The target is an HPF/RaiA family ribosome-associated protein from Holophagaceae, possibly just one domain of it.

Target sequence: MKILLKSLGFNAGEALHQHAVSRLGSALEHWGDRLEGAVVRIMDANGPRGGVDKVCSIQIALPHRAFVVVTAAASDYYAAVDLAIHRACRATARAIGRLAQTKGRGGSWPLAAFE

Starting minibinder: MKEEIQRLVRLHRDGKADARQSRRLVELLRRYTATHTVPELVAMLGEVHDAALEAPAPARGMVVRIGVEFERMINRKQGRELRARQ

Co-folded model of the target and the binder:
């Protein structure tokens, strides 16, 4: 699966970028080719002072023109990335499950297919 | 309407938008959501997120908040469409 990382306008360092790509790739691996690609954006919403101001957004392209879009915020870049990945995985699992359920209905199979 | 949304997004990216323009952008994004497909909406969300990446520090918070609100609109629409197909 192709993962595009964007962090234009701030210098978060290669270690954070590698962490984000590696962790998201590993987390989504078992869905394989069913995922068509992802974009990760890492942002600093408030500038120099602390608070919950590091933001990670993830967009994942799914089959049938479906998408997962999530955003997470934290006071630390790694925490924001990890939380966004966790949310993305849960949303992907729900979305893939719904698509499989719809696909199972597409045939003429009996009620056993609705589990 | 797309061109006006894009102009307002650029104003926010450049740190030149005021509160009225932020409210108008959200209103236009709501109308855009009602009349466009999910892939088109995700593409526009990408433009908003790119603006947040490029915005000067004082402006980023507002652009991020606009993006979060638009994301909620998209998720609600996509949820409705998936339920309608079931």
């Amino acid at each position: 699966m192709k993962i595009l990382l964007k962090s234009l306008g701030f210098n978060a360092g290669e270690a954070l970028h590698q962490h984000a790509v590696s962790r998201l790739g590993s987390a989504l691996e078992h869905w394989g080719d069913r995922l068509e690609g992802a974009v990760v954006r890492i942002m600093d919403a408030n500038g120099p002072r602390g608070g919950v101001d590091k933001v990670c957004s993830i967009q994942i392209a799914l089959p049938h023109r479906a998408f997962v879009v999530v955003t997470a915020a934290a006071s630390d870049y790694y925490a924001a990335v990890d939380l966004a990945i966790h949310r993305a995985c849960r949303a992907t699992a729900r979305a893939i499950g719904r698509l499989a359920q719809t696909k199972g209905r597409g045939g003429s199979w009996p009620l056993a297919a609705f589990e | 309407m797309k061109e006006e949304i894009q102009r307002l997004v650029r104003l926010h990216r450049d740190g030149k938008a005021d509160a009225r323009q932020s409210r108008r952008l959200v209103e236009l994004l709501r109308r855009y959501t009602a009349t466009h497909t999910v892939p088109e909406l995700v593409a526009m969300l990408g433009e908003v997120h790119d603006a947040a990446l490029e915005a000067p520090a004082p402006a980023r918070g507002m652009v991020v908040r606009i993006g979060v609100e638009f994301e909620r609109m998209i998720n609600r629409k996509q949820g409705r469409e998936l339920r309608a197909r079931q």

Every structure and outcome here is a computer prediction, and none has been measured in an assay.

## Design 1: P39A

For P39A, the model expects binding to hold. P39, in the binder's third helix, rests against the target's R65 and F67. Alanine keeps the F67 contact and gives up R65, which suggests that touching R65 is worth little here. The starting sequence remains the current lead.

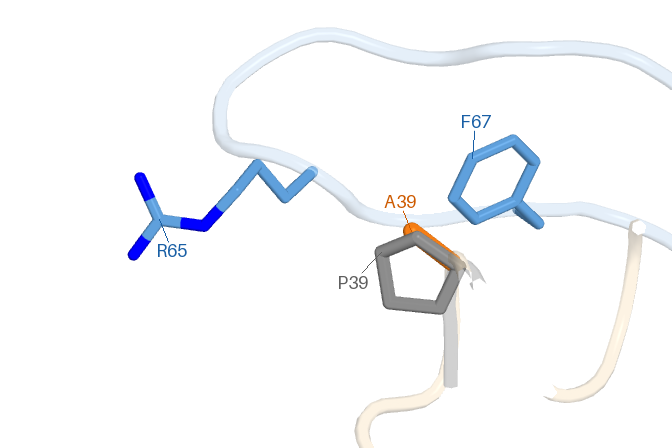
P39A beside target R65 and F67, with the old side chain in gray, the new one in orange and target residues in blue. Only one of the repeated predictions is pictured each time, with dashes for its possible hydrogen bonds; a bond that most other predictions lack is treated as absent in the text.

## Design 2: A52S/E71N/N75L

A52S/E71N/N75L is worth a look, because it severely impairs predicted binding. The binder's A52 only grazes target M43, but E71 and N75, in helix 4, grip a target strand. E71 lies against V69 and V70 and hydrogen-bonds to T71, backbone included, while N75 bonds to the backbone of V69.

The variant cannot be placed reliably on the target. Asparagine is shorter than glutamate and leucine's side chain cannot hydrogen-bond, so losing that grip is a plausible cause, though the swaps can't be judged separately.

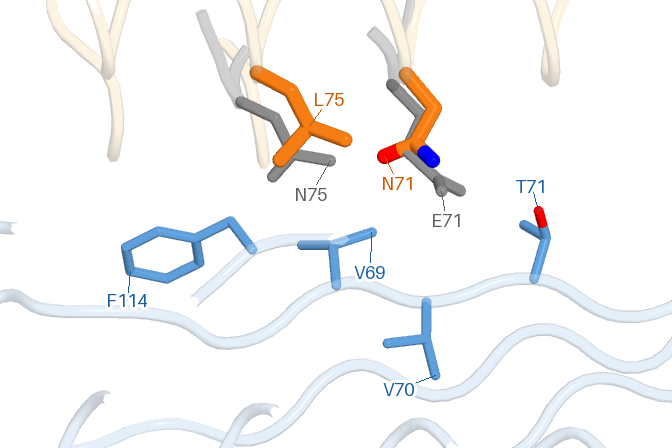
E71N and N75L near target V69, V70 and T71.

## Design 3: L53F

With L53F, the binder is predicted to hold the target far less firmly. L53, in helix 3, nestles among the target's K6, S7, R41 and M43. Phenylalanine touches only S7 and L8. Binder E71 gains some contact with target V70 and T71, but V42 and L45 both come off target V69. My reading is that the ring fits the leucine's niche poorly and disturbs the seating of the helix.

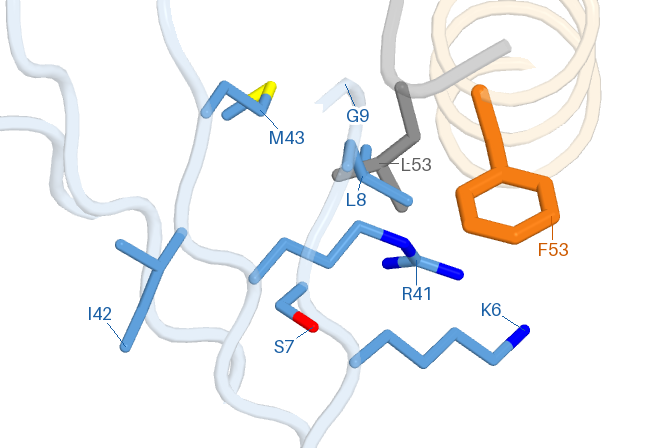
L53F among target K6, S7, L8, R41 and M43.

## Design 4: L53M/A57V/E71D

Introduced into the binder, L53M/A57V/E71D gives a badly compromised predicted affinity, with no convincing bound structure. Methionine replaces the branched leucine with a longer, more flexible chain. Valine adds bulk at the binder's A57, which only brushes target A45 and G47, and aspartate shortens the side chain that reaches target T71. Any of these could be responsible.

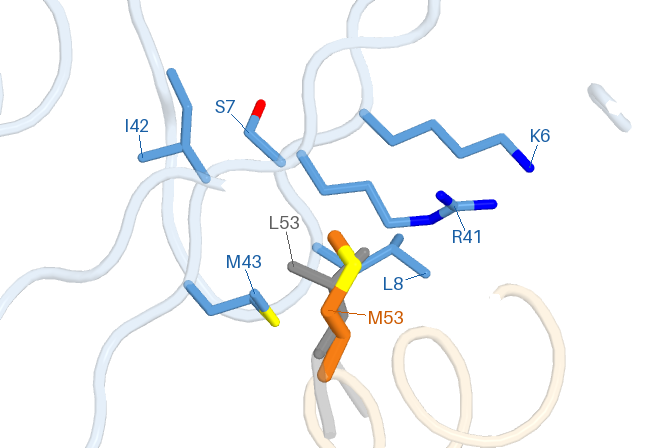
L53M with target K6, S7, R41 and M43.

## Design 5: G61Y/E71D/R83S

For G61Y/E71D/R83S, the predicted call is much worse, and the binding mode becomes uncertain. The binder's G61 makes a backbone-to-backbone hydrogen bond with target A45, an approach so close that tyrosine may not fit. E71D again shortens a hydrogen-bonding side chain. R83S removes a positive charge near the target's R98, which should ease repulsion, but any benefit is hidden in this combination.

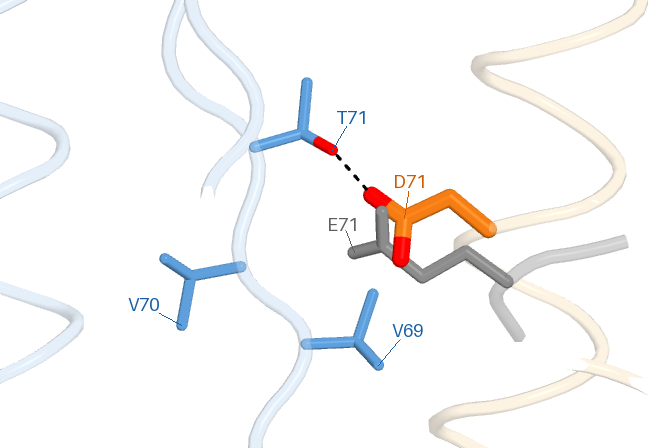
E71D next to target V69, V70 and T71.

## Design 6: G46W/L53I/R83E

Upon swapping in G46W/L53I/R83E, the complex is predicted to form far less readily, and no dependable arrangement emerges. The binder's G46 sits just within reach of target R41 and Q59, where tryptophan adds a great deal of bulk. Isoleucine moves the branch of residue 53 toward the backbone, which may spoil its fit. R83E offers target R98 an opposite charge, yet fails to rescue the set.

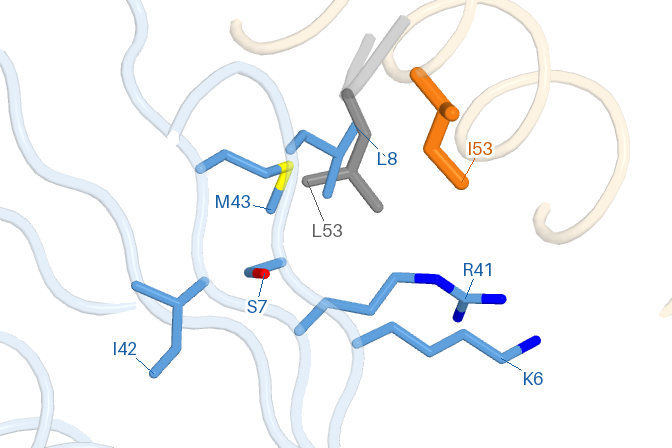
L53I with target K6, S7, R41 and M43.

## Design 7: T37S

For T37S, the model expects binding to stay about level. T37 is in a binder loop and has no lasting contact with the target. Serine skims target R65, and the binder's V42 picks up target Q59. These small changes bring no clear gain, so the swap is not kept.

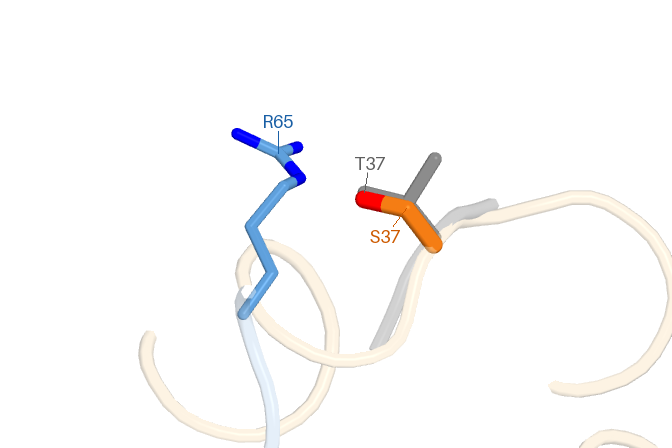
T37S near target R65.

## Design 8: V42M/P58G/F70M

V42M/P58G/F70M is worth noting, because it sharply weakens predicted binding. The binder's V42 sits on the target's hydrophobic F67 and V69, and methionine keeps both while reaching Q59. Binder V38 also gains target F67, though V64 loses target V55.

These contacts don't explain so large a drop. Binder positions 58 and 70 stay clear of the target before and after, so those swaps might instead unsettle the binder's own fold.

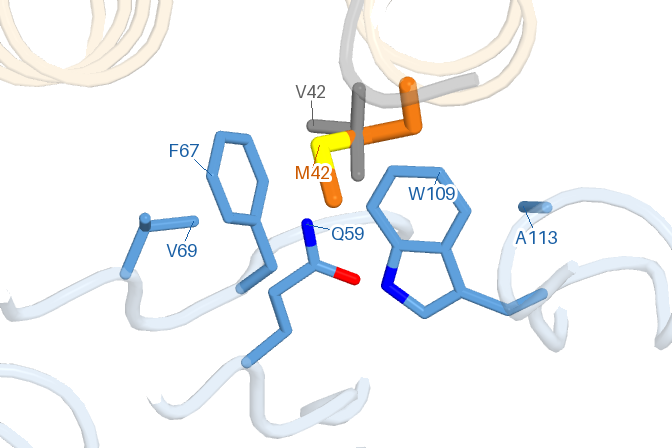
V42M against target Q59, F67 and V69.

## Design 9: L53Y

With L53Y, the binder is expected to hold the target much less firmly. Like phenylalanine, tyrosine touches target S7 and L8 and abandons K6, R41 and M43. The binder's V64 also loses target V55. Both aromatic swaps, each made alone, give the same picture, so this niche seems to prefer leucine's compact shape to a large flat ring.

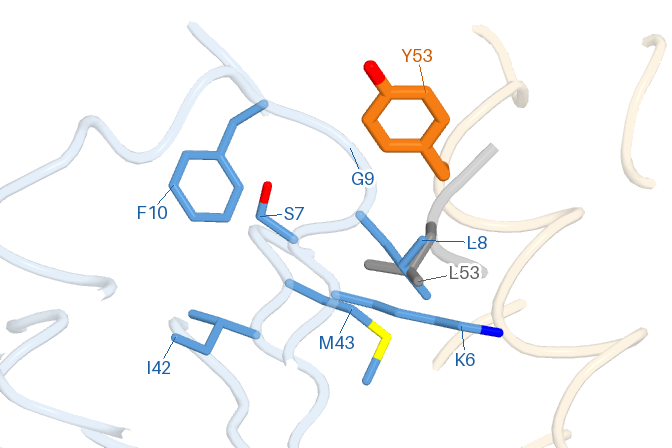
L53Y among target K6, S7, L8 and M43.

## Design 10: R60Y

Put into the binder, R60Y leaves predicted affinity heavily compromised. R60, in helix 4, hydrogen-bonds to the backbone of target D44 and leans on A45. With tyrosine there, the model finds no trustworthy way to dock the binder. A rigid ring probably cannot reproduce arginine's long, flexible reach to that backbone.

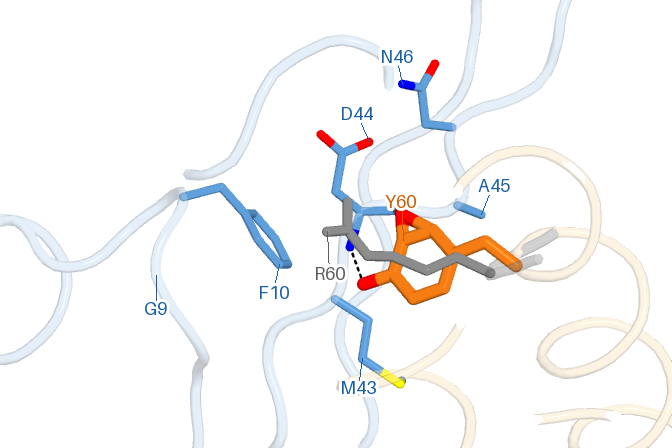
R60Y near target M43, D44, A45 and N46.

## Design 11: R60K

For R60K, the computed verdict is far worse. Lysine keeps the positive charge but only brushes target L8 and D44, losing both the backbone bond and the A45 contact. Binder V42 also leaves target V69, while E71 gains a bond to the target's V70 backbone. Charge alone is evidently not enough. Together with the tyrosine result, this points to the reach and hydrogen-bonding geometry of arginine's guanidinium group.

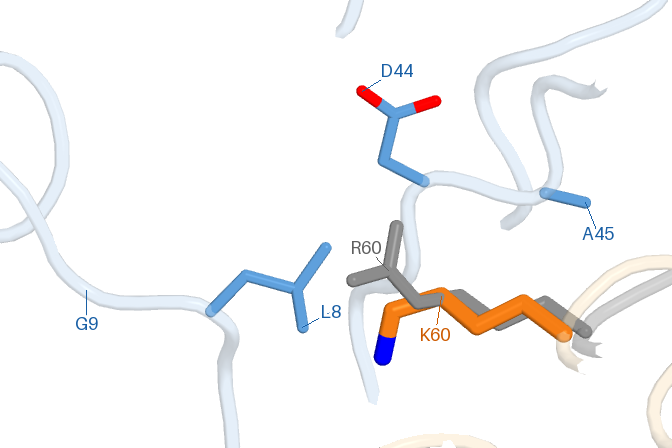
R60K beside target L8, D44 and A45.

## Design 12: D50A/V64D/E71D

After D50A/V64D/E71D, the complex is expected to form much less readily, and its geometry is left unresolved. The binder's D50 forms salt bridges with target K6 and R41, which alanine cannot do. V64D puts a charge against the target's nonpolar A45 and V55. E71D has now appeared in several losing designs, but always with other suspects, so its own cost is unknown.

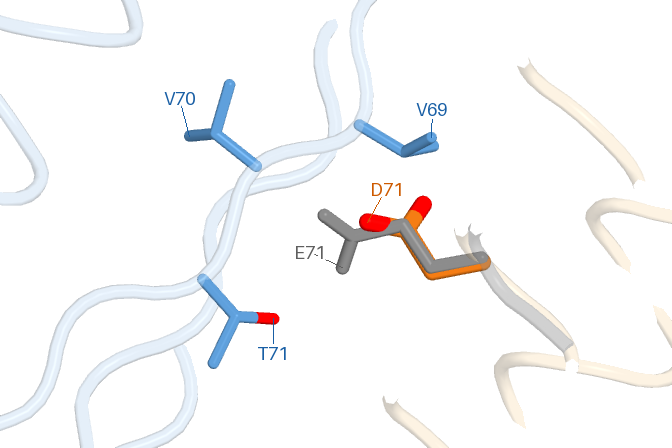
E71D near target V69, V70 and T71, with the variant laid onto the earlier design's pose.

## Design 13: Q86S

For Q86S, the model expects essentially unchanged binding. Q86 is the binder's last residue, and its backbone hydrogen-bonds to target R105. With serine that contact disappears at no clear cost, probably because a bond from a mobile chain end contributes little. The starting sequence is still the current lead.

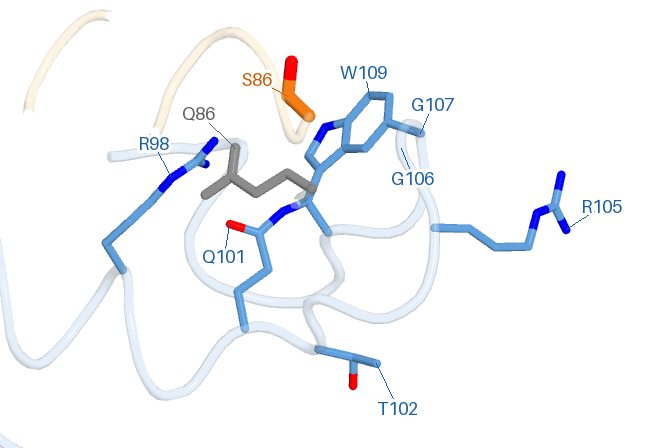
Q86S near target R98, Q101, T102 and R105.

## Design 14: G46S

G46S is worth a look, because it improves predicted binding. Where the binder's glycine hardly reaches target R41 and Q59, serine hydrogen-bonds to Q59. Farther away, binder Q78 settles against target A66 and R85 bonds to the backbone of target H64.

A small hydroxyl seems well sized to bridge the gap to Q59, and replacing glycine may also steady helix 3. This design becomes the current lead, and the following swaps are made on it.

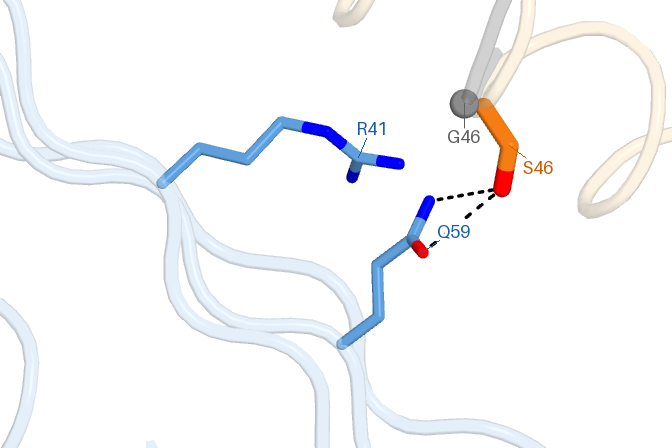
G46S facing target R41 and Q59.

## Design 15: E71R

With E71R, the binder is predicted to grip the target far less firmly than the current lead does. Arginine still lies along target V69 and V70 and bonds to T71, but glutamate's bond to the T71 backbone is gone. Binder V42, V68 and Q78 also lose their contacts with target V69, T71 and A66, respectively.

A carboxylate can accept a hydrogen bond from a backbone NH, and arginine's side chain cannot. Since the shorter asparagine and aspartate also appear only in losing designs, both length and acceptor chemistry may matter.

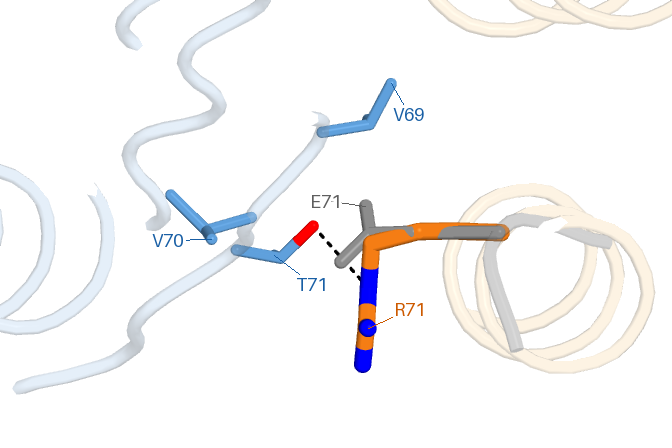
E71R along target V69, V70 and T71.

## Design 16: Q6R/R23E/H49W

Introduced into the binder, Q6R/R23E/H49W gives an improved predicted affinity. In the current lead, H49 of helix 3 rests on target R41. Tryptophan keeps that contact, spreads across target M43, S57 and T71, and hydrogen-bonds to S57. The binder's Q78 and R85 lose their recently gained contacts with target A66 and H64.

Binder positions 6 and 23, in helices 1 and 2, stay away from the target. That makes the broad indole ring the likeliest source of the gain, although H49W is never tested alone. All three swaps join G46S in the current lead.

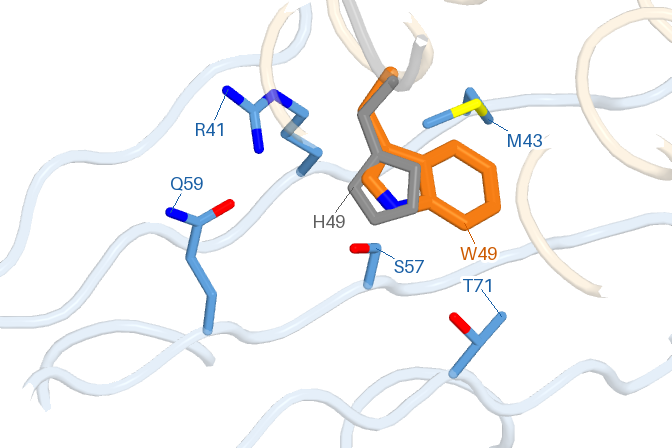
H49W over target R41, M43, S57 and T71.

## Design 17: I74W

For I74W, the predicted call is much worse. I74, in helix 4, makes only glancing contact with target V69. Tryptophan presses against it properly, but binder V42 loses V69, and N75 loses its bond to that residue's backbone. The ring appears to crowd a spot that is already well used, displacing more valuable contacts than it adds.

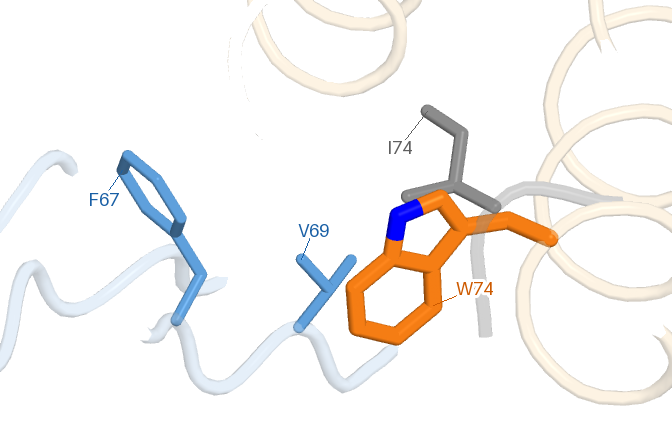
I74W beside target F67 and V69.

## Design 18: V38R/L53E/R85K

Upon making V38R/L53E/R85K, the complex is predicted to form far less readily. At binder position 38, arginine trades valine's nonpolar contact with target F67 for a bond to its backbone, while binder Q78 loses its own bond there. Glutamate at 53 leaves the leucine's niche and touches only target L8, despite the positive K6 and R41 nearby. R85K sheds faint contacts with target H64, L99 and T102.

Binder W49 also loses target T71, though E71 gains contact there and R60 reaches target G9. The vacated niche is my main suspect, but the blame may be shared.

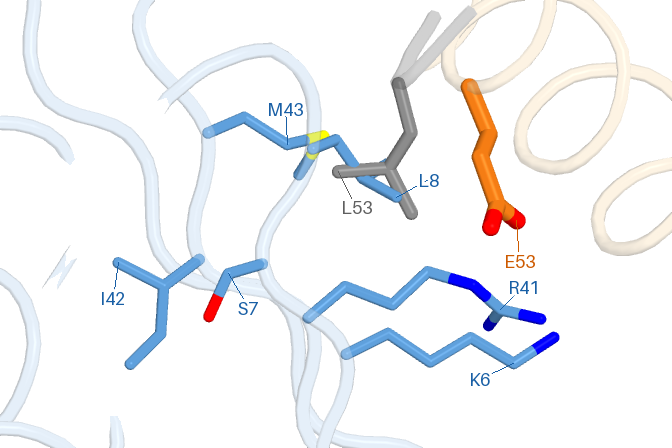
L53E among target K6, S7, L8, R41 and M43.

## Design 19: V42Y/S46Q/W49Q

For V42Y/S46Q/W49Q, the model expects binding to fall steeply. Tyrosine at binder position 42 touches target Q59 and F67 but loses V69. Glutamine at 46, perhaps too long for the gap, fails to keep serine's bond to Q59. Glutamine at 49 hydrogen-bonds to target R41, S57 and Q59 but no longer covers M43 and T71. The extra polar bonds apparently don't make up for the lost packing, though no single swap is isolated.

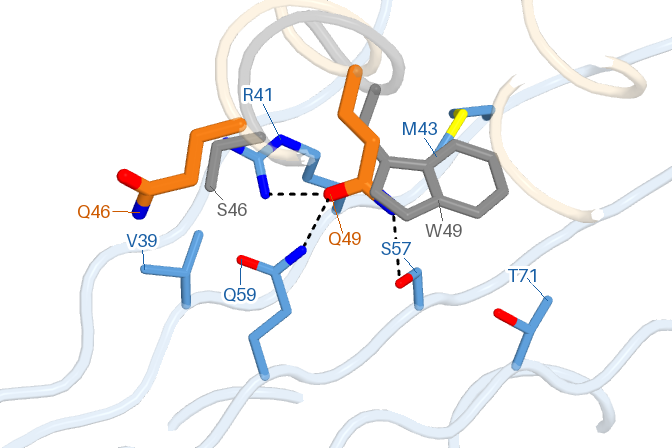
W49Q and S46Q near target R41, M43, S57, Q59 and T71.

## What this target wants

The best design overall is design 16, which carries Q6R/R23E/G46S/H49W. Its predicted binding is far better than that of the starting sequence, and its interface is modelled with confidence.

Final sequence: MKEEIRRLVRLHRDGKADARQSERLVELLRRYTATHTVPELVAMLSEVWDAALEAPAPARGMVVRIGVEFERMINRKQGRELRARQ

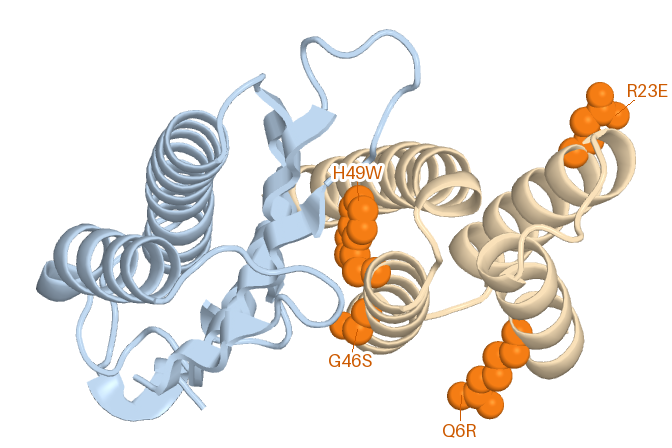
The whole final complex, with the target in pale blue, the binder in pale orange and the side chains that differ from the start as orange spheres.

The predictions favor a binder that lays helices 3 and 4 across the target's strands and neighboring loops. On helix 3, they favor leucine at 53 for the niche formed by target K6, S7, R41 and M43, and a small hydrogen-bonding serine at 46 for target Q59. A broad aromatic at 49, covering target R41, M43, S57 and T71, also looks beneficial. The best design keeps an acid at 50 for target K6 and R41, and modest nonpolar side chains at 38, 42 and 45 for target F67 and V69, though none of these is tested alone.

On helix 4, the predictions favor side chains that bond to the target's backbone. The evidence is strongest for R60 with target D44 and E71 with target T71. Binder N75 and Q78 play similar roles at target V69 and F67, while V64 and V68 supply nonpolar contact with target V55 and T71.

The models argue against aromatic rings at binder positions 53, 60 and 74, lysine in place of R60, and charge reversal at 71. Losing the contact between binder V42 and target V69 is a recurring warning sign. Small swaps at binder positions 37, 39 and 86 make little predicted difference, and added contacts seem to help only when the central ones stay in place.